Interviewer: The target is the L-amino acid N-acyltransferase YncA from Phyllobacterium: MKSVENAPCWRLMEASDLASVGAVAAEVHPHFPEDDAVFFNRFSLHGQGTYVFENGATTLGYAITHPWKSFDIPPLNTVLVALPDWPDNYYIHDVALVNAARGSGAASEIVRTVIDHARQLGCQTISLVAVNGSSIFWHRHGFETVDRSELVEKLATYSNDACFMLRQLR

The starting minibinder is: MSLEEYRRRYKELYEEFEEVFRELKEFVAAHRGDNSEEAKEEFLRLFEEGLEKFRRIRRLRREYRERRR

All structures and binding outcomes here are computed predictions, not measurements.

What happens with binder edits V28->W, F47->Q and R55->H?

Designer: The mutant is predicted to bind much more weakly, and it has no reliable placement on the target. In the starting design, V28 rests against target L45, F47 lies among target A37, F40, N41 and V79, and R55 forms salt bridges with target D35 and D36. Added bulk, a lost aromatic ring and a lost charge could each contribute. The starting design remains the incumbent.

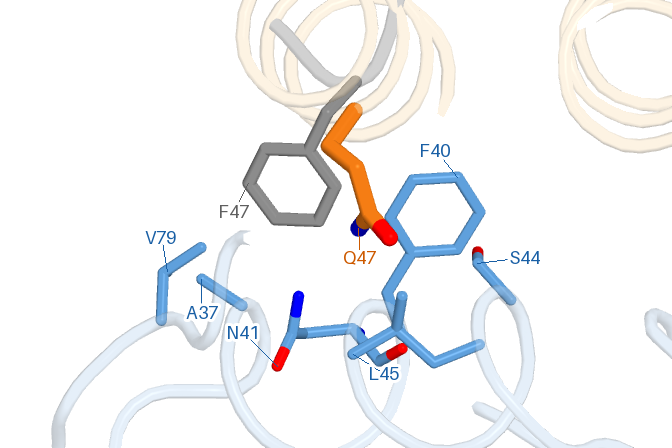
F47->Q laid onto the starting pose, with the old side chain gray, the new one orange and target residues including F40, N41 and V79 blue. The close-ups each come from a single predicted structure, whose polar contacts are dashed; the text follows the consensus of the predictions, so the two can differ.

Interviewer: What about K25->Q with R62->Q?

Designer: This pair is predicted to bind much more tightly and becomes the incumbent. Neither position holds a steady contact with the target before or after. Both edits replace a positive charge with a neutral amide, which might affect the binder's helices or its overall electrostatics, but the contacts don't explain the gain.

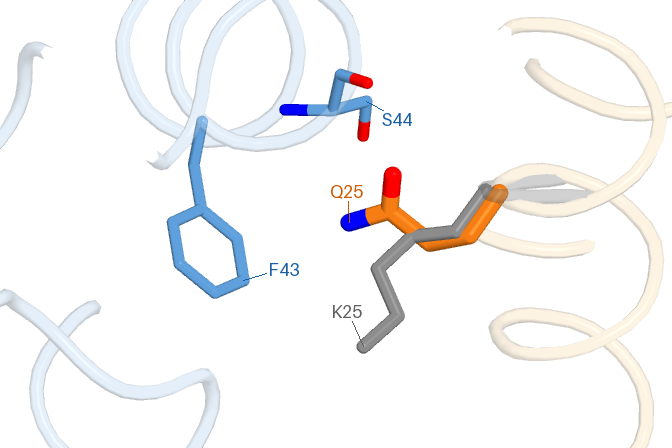
K25->Q, shown with target F43 and S44.

Interviewer: And F47->H with R55->M?

Designer: Predicted binding is about the same, so the incumbent stays. H47 keeps a flat ring against target F40, N41 and V79, giving up A37 but adding a hydrogen bond to N41. M55 cannot form salt bridges and only grazes target D36. The new hydrogen bond may offset those losses, or R55's charge may simply be dispensable.

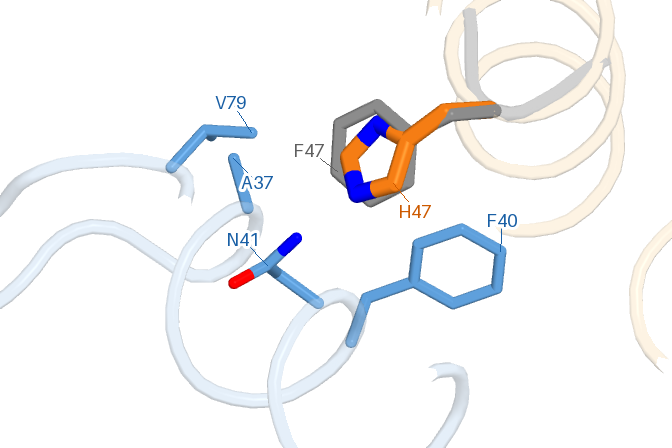
F47->H beside target A37, F40, N41 and V79.

Interviewer: How do G50->A and F54->W fare, both on the binder's second helix?

Designer: They give much tighter predicted binding, and both are carried forward. G50 hardly reaches target F40, whereas alanine's methyl group sits against it. Alanine also favors a helix more than glycine does. W54 keeps the old contacts with target L18 and D36, reaches F40, and hydrogen bonds to the backbone of A15, which phenylalanine cannot do without an indole NH.

Elsewhere, binder G33 gains a backbone hydrogen bond with target L83, while binder L24 loosens from target F40 and S44, and R55 loses target D35. Better packing around F40 plausibly helps, though neither edit can be credited alone.

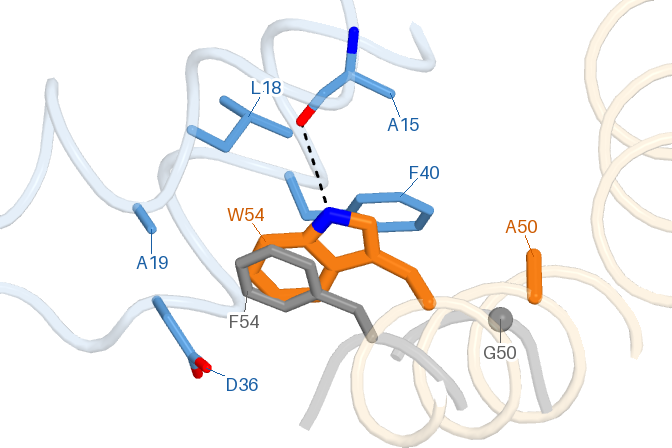
F54->W and G50->A with target A15, L18, D36 and F40.

Interviewer: On the first helix, what do F21->W and V28->T do?

Designer: Much weaker binding is predicted, so neither is kept. W21 meets the same target residues as F21 does, namely F40, F43 and S44. T28 is valine's size but more polar, and it nearly loses contact with target L45. Binder Q25 gains a hydrogen bond to the backbone of target S44, yet the loss may reflect poorer hydrophobic cover of L45, an awkward fit for the larger ring, or both.

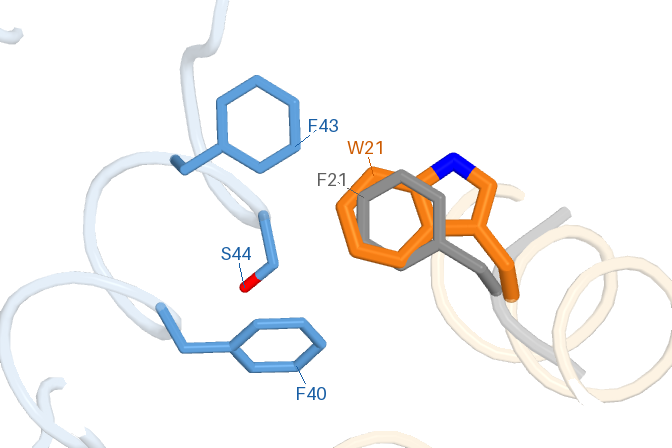
F21->W next to target F40, F43 and S44.

Interviewer: Suppose the edits are Q25->I, R55->I and R58->F.

Designer: That mutant is predicted to bind far more weakly, with no dependable pose, and is dropped. In the incumbent, Q25 brushes target S44, and both arginines pair with target D36. Losing R55's charge is tolerated in the earlier methionine mutant, but here R58 goes too. Facing an aspartate with only hydrophobic side chains is a plausible cost, though I25 may share the blame.

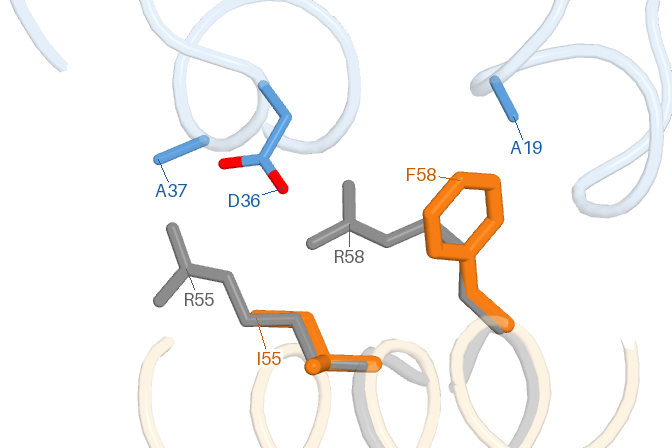
R58->F and R55->I laid onto the incumbent's pose near target A19, D36 and A37.

Interviewer: What comes of F17->Y and F47->W?

Designer: Predicted binding is much weaker, and the incumbent stands. F17 normally lies against target A15 and F40, while F47 sits between F40 and its neighbors A37, N41 and V79. The mutant has no trustworthy pose from which to read new contacts. Either the added hydroxyl or the larger ring could disturb the fit around F40.

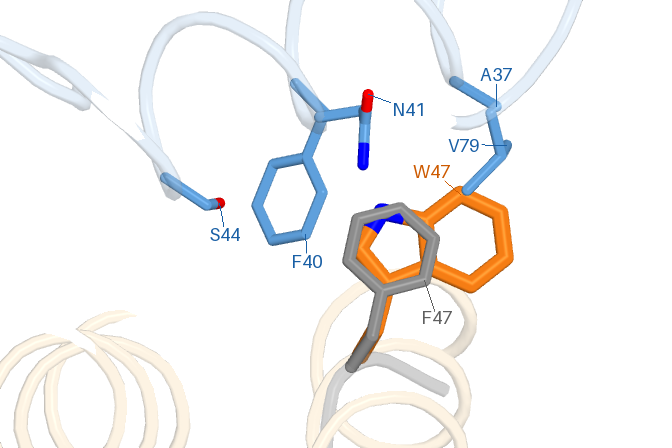
F47->W with target A37, F40, N41, S44 and V79.

Interviewer: How about E23->K, L44->F and R61->K?

Designer: This one is predicted to bind more tightly and takes over as the incumbent. Binder L44 touches target V81, while phenylalanine there spans both V79 and V81, hydrophobic residues in a target loop. Binder F43 trades target L45 for V79, and binder R32 now leans against target L83. Position 23 has no steady contact either way, and position 61 still just skims target S16. Broader coverage of the loop is the likeliest explanation, although L44->F is not isolated.

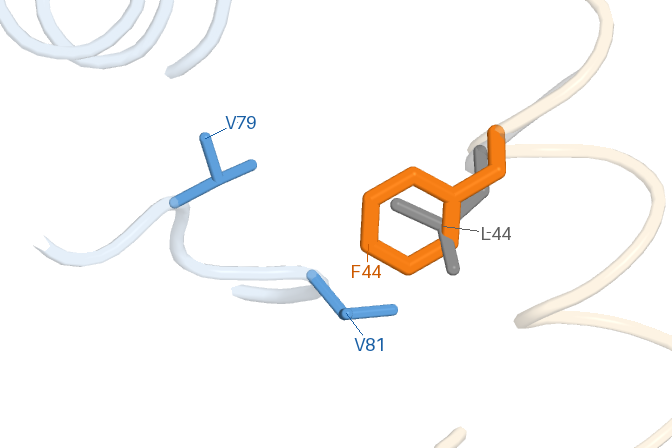
L44->F beside target V79 and V81.

Interviewer: What follows from L24->F and K40->E?

Designer: They are predicted to weaken binding greatly and are discarded. L24 only lightly touches target F40 and S44, whereas F24 presses against S44. Binder position 40 contacts target V81 with either charge. Meanwhile, R32 and G33 in the binder's loop both lose hold of target L83. The larger ring might shift the binder, or the charge reversal might unsettle that end of it.

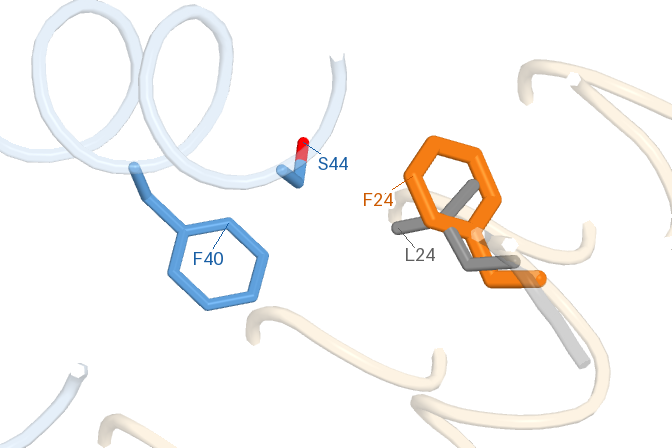
L24->F with target F40 and S44.

Interviewer: And F17->W, A50->F and L51->I together?

Designer: The prediction is much weaker binding, without a credible pose, so the incumbent is unchanged. All three original residues touch target F40, with F17 also meeting A15 and L51 meeting A37. Two edits add considerable bulk, and isoleucine branches closer to the backbone than leucine. I suspect crowding around F40, but cannot assign it to one edit.

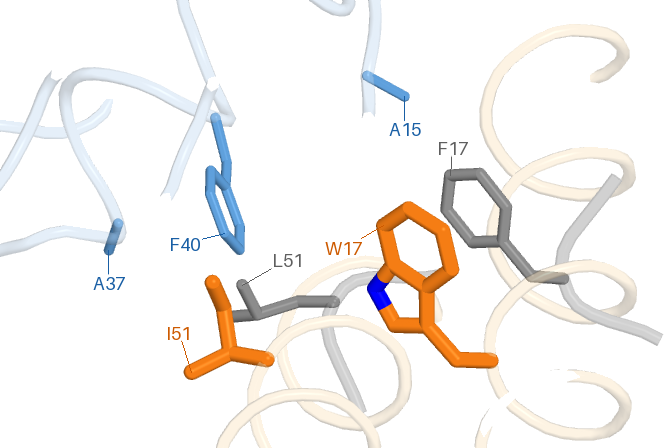
F17->W and L51->I around target A15, A37 and F40.

Interviewer: What does K40->E do when paired with E66->A?

Designer: It leaves predicted binding essentially unchanged, and the incumbent stays. Binder E40 still lies against target V81, presumably through the carbon stretch that glutamate and lysine share. Position 66 has no lasting contact in either form. Since the charge reversal is tolerated here, L24->F becomes the likelier cause of the earlier loss.

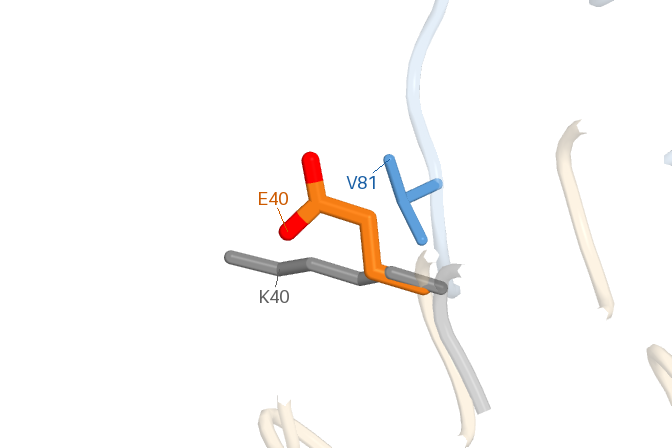
K40->E next to target V81.

Interviewer: What about S2->T with F17->Y?

Designer: The mutant is predicted to bind about as tightly as the incumbent and does not replace it. Binder position 2 makes no steady contact before or after. Y17 keeps its ring against target F40 but loses A15. Tyrosine therefore seems acceptable here, which points toward F47->W as the problem in the earlier mutant containing both.

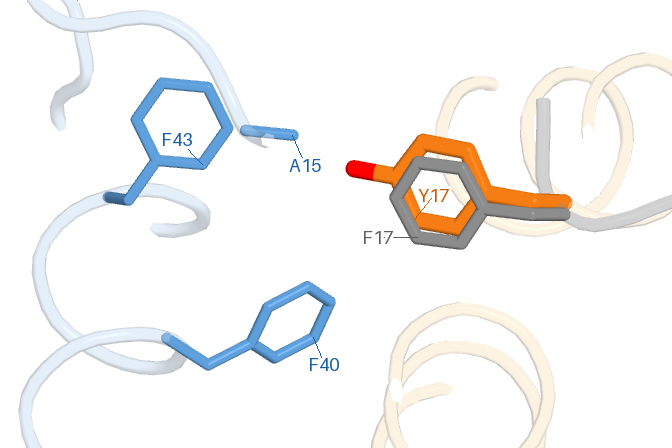
F17->Y with target A15, F40 and F43.

Interviewer: How does the design respond to K11->A and V28->R?

Designer: It is predicted to bind much more weakly, and the edits are dropped. Position 11 has no steady target contact either way. R28 retains valine's contact with target L45 and adds hydrogen bonds to the backbone of S44 and L45, while binder Q25 also bonds to S44. However, binder R32 and G33 let go of target L83. The long arginine may gain its local bonds at the expense of the neighboring loop's fit.

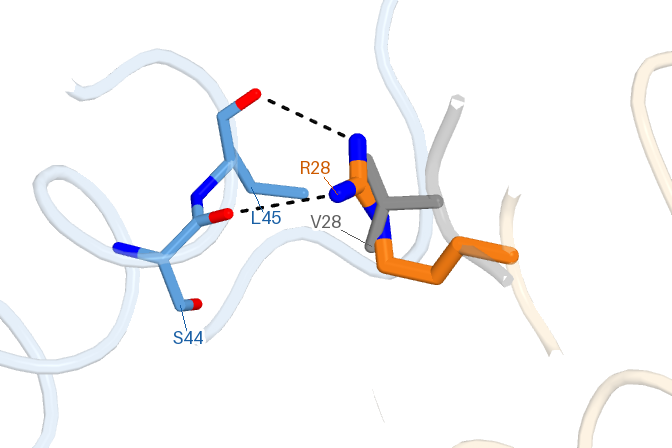
V28->R, from the mutant with K11->A, beside target S44 and L45.

Interviewer: And if V28->R comes with E49->V?

Designer: Predicted binding is again far weaker, so the incumbent holds. Position 49 makes no steady contact as either residue. R28 and Q25 form the same backbone hydrogen bonds, and binder R55 regains its salt bridge with target D35. Yet the L83 contacts disappear again, and binder K40 also leaves target V81.

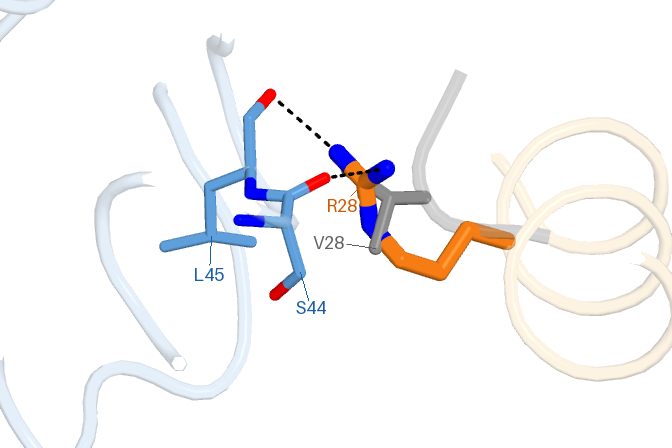
V28->R, from the mutant with E49->V, beside target S44 and L45.

Interviewer: What about V28->R with R56->A?

Designer: This too is predicted to bind much more weakly and is set aside. Position 56 has no steady contact before or after. R28 and Q25 bond to the target backbone as before, while the L83 contacts and binder K40's contact with V81 are lost. The same pattern with different partner edits strongly implicates V28->R. Extra hydrogen bonds apparently don't compensate for a looser grip on the target loop.

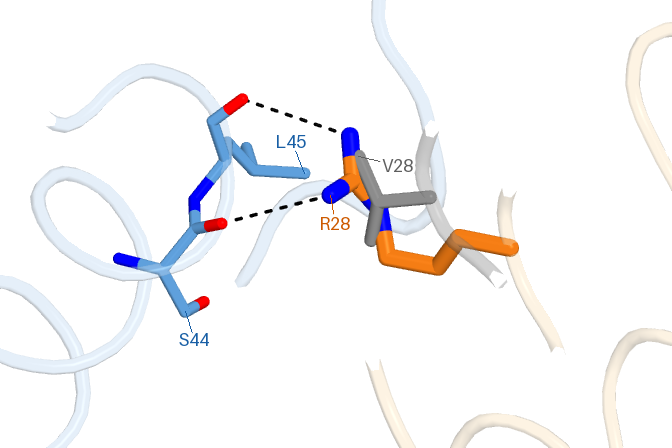
V28->R, from the mutant with R56->A, beside target S44 and L45.

Interviewer: What happens with A50->W, W54->R and R58->K?

Designer: Binding is predicted to be much weaker, with no convincing pose, and none of the edits is kept. Tryptophan probably crowds the space where A50 meets target F40. Arginine removes the W54 ring that covers target L18, D36 and F40 and bonds to A15. Lysine keeps R58's charge but may not reproduce its contacts with target A19 and D36. Their separate effects are unknown.

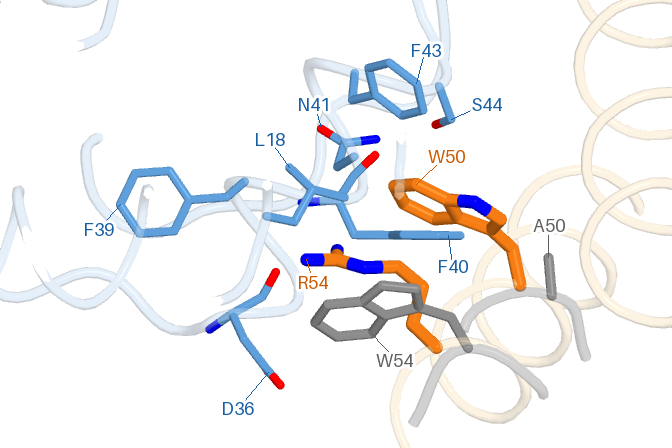
W54->R and A50->W laid onto the incumbent's pose near target L18, D36 and F40.

Interviewer: Which design comes out best overall?

Designer: The incumbent carrying K25->Q, R62->Q, G50->A, F54->W, E23->K, L44->F and R61->K. It is predicted to bind much more tightly than the starting design, with a confidently modelled interface.

Its sequence is: MSLEEYRRRYKELYEEFEEVFRKLQEFVAAHRGDNSEEAKEEFFRLFEEALEKWRRIRRLKQEYRERRR

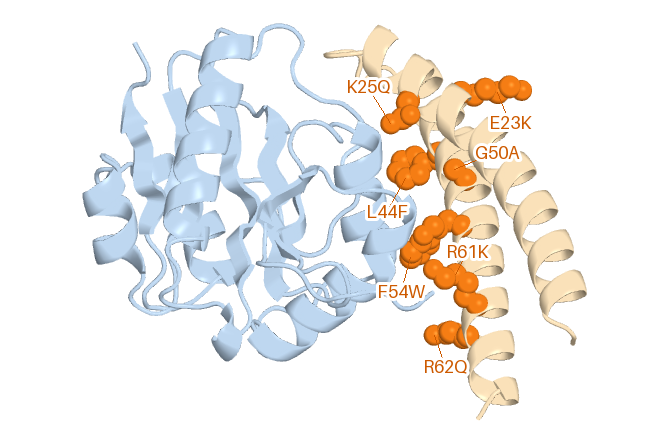
The final complex, with the target pale blue, the binder pale orange and the side chains that differ from the start as orange spheres.

Interviewer: What does this target want from a binder?

Designer: The predictions favor a closely fitted hydrophobic surface around target F40, built from binder F17, F21, A50, L51, F47 and W54, whose indole also bonds to the backbone of target A15. Tyrosine appears acceptable at 17, as does histidine at 47 alongside R55->M.

They also favor covering target V79 and V81 with binder F43 and F44, holding target L83 with R32 and G33, and keeping a compact valine at 28 against target L45. Binder R55 and R58 supply positive charge opposite target D36, though R55 seems replaceable, and binder position 40 accepts either charge.

The clearest thing to avoid is arginine at 28. Larger rings at 21, 24, 47 and 50, and replacing both arginines facing D36 with hydrophobic residues, also look unfavorable, though each appears only alongside other edits.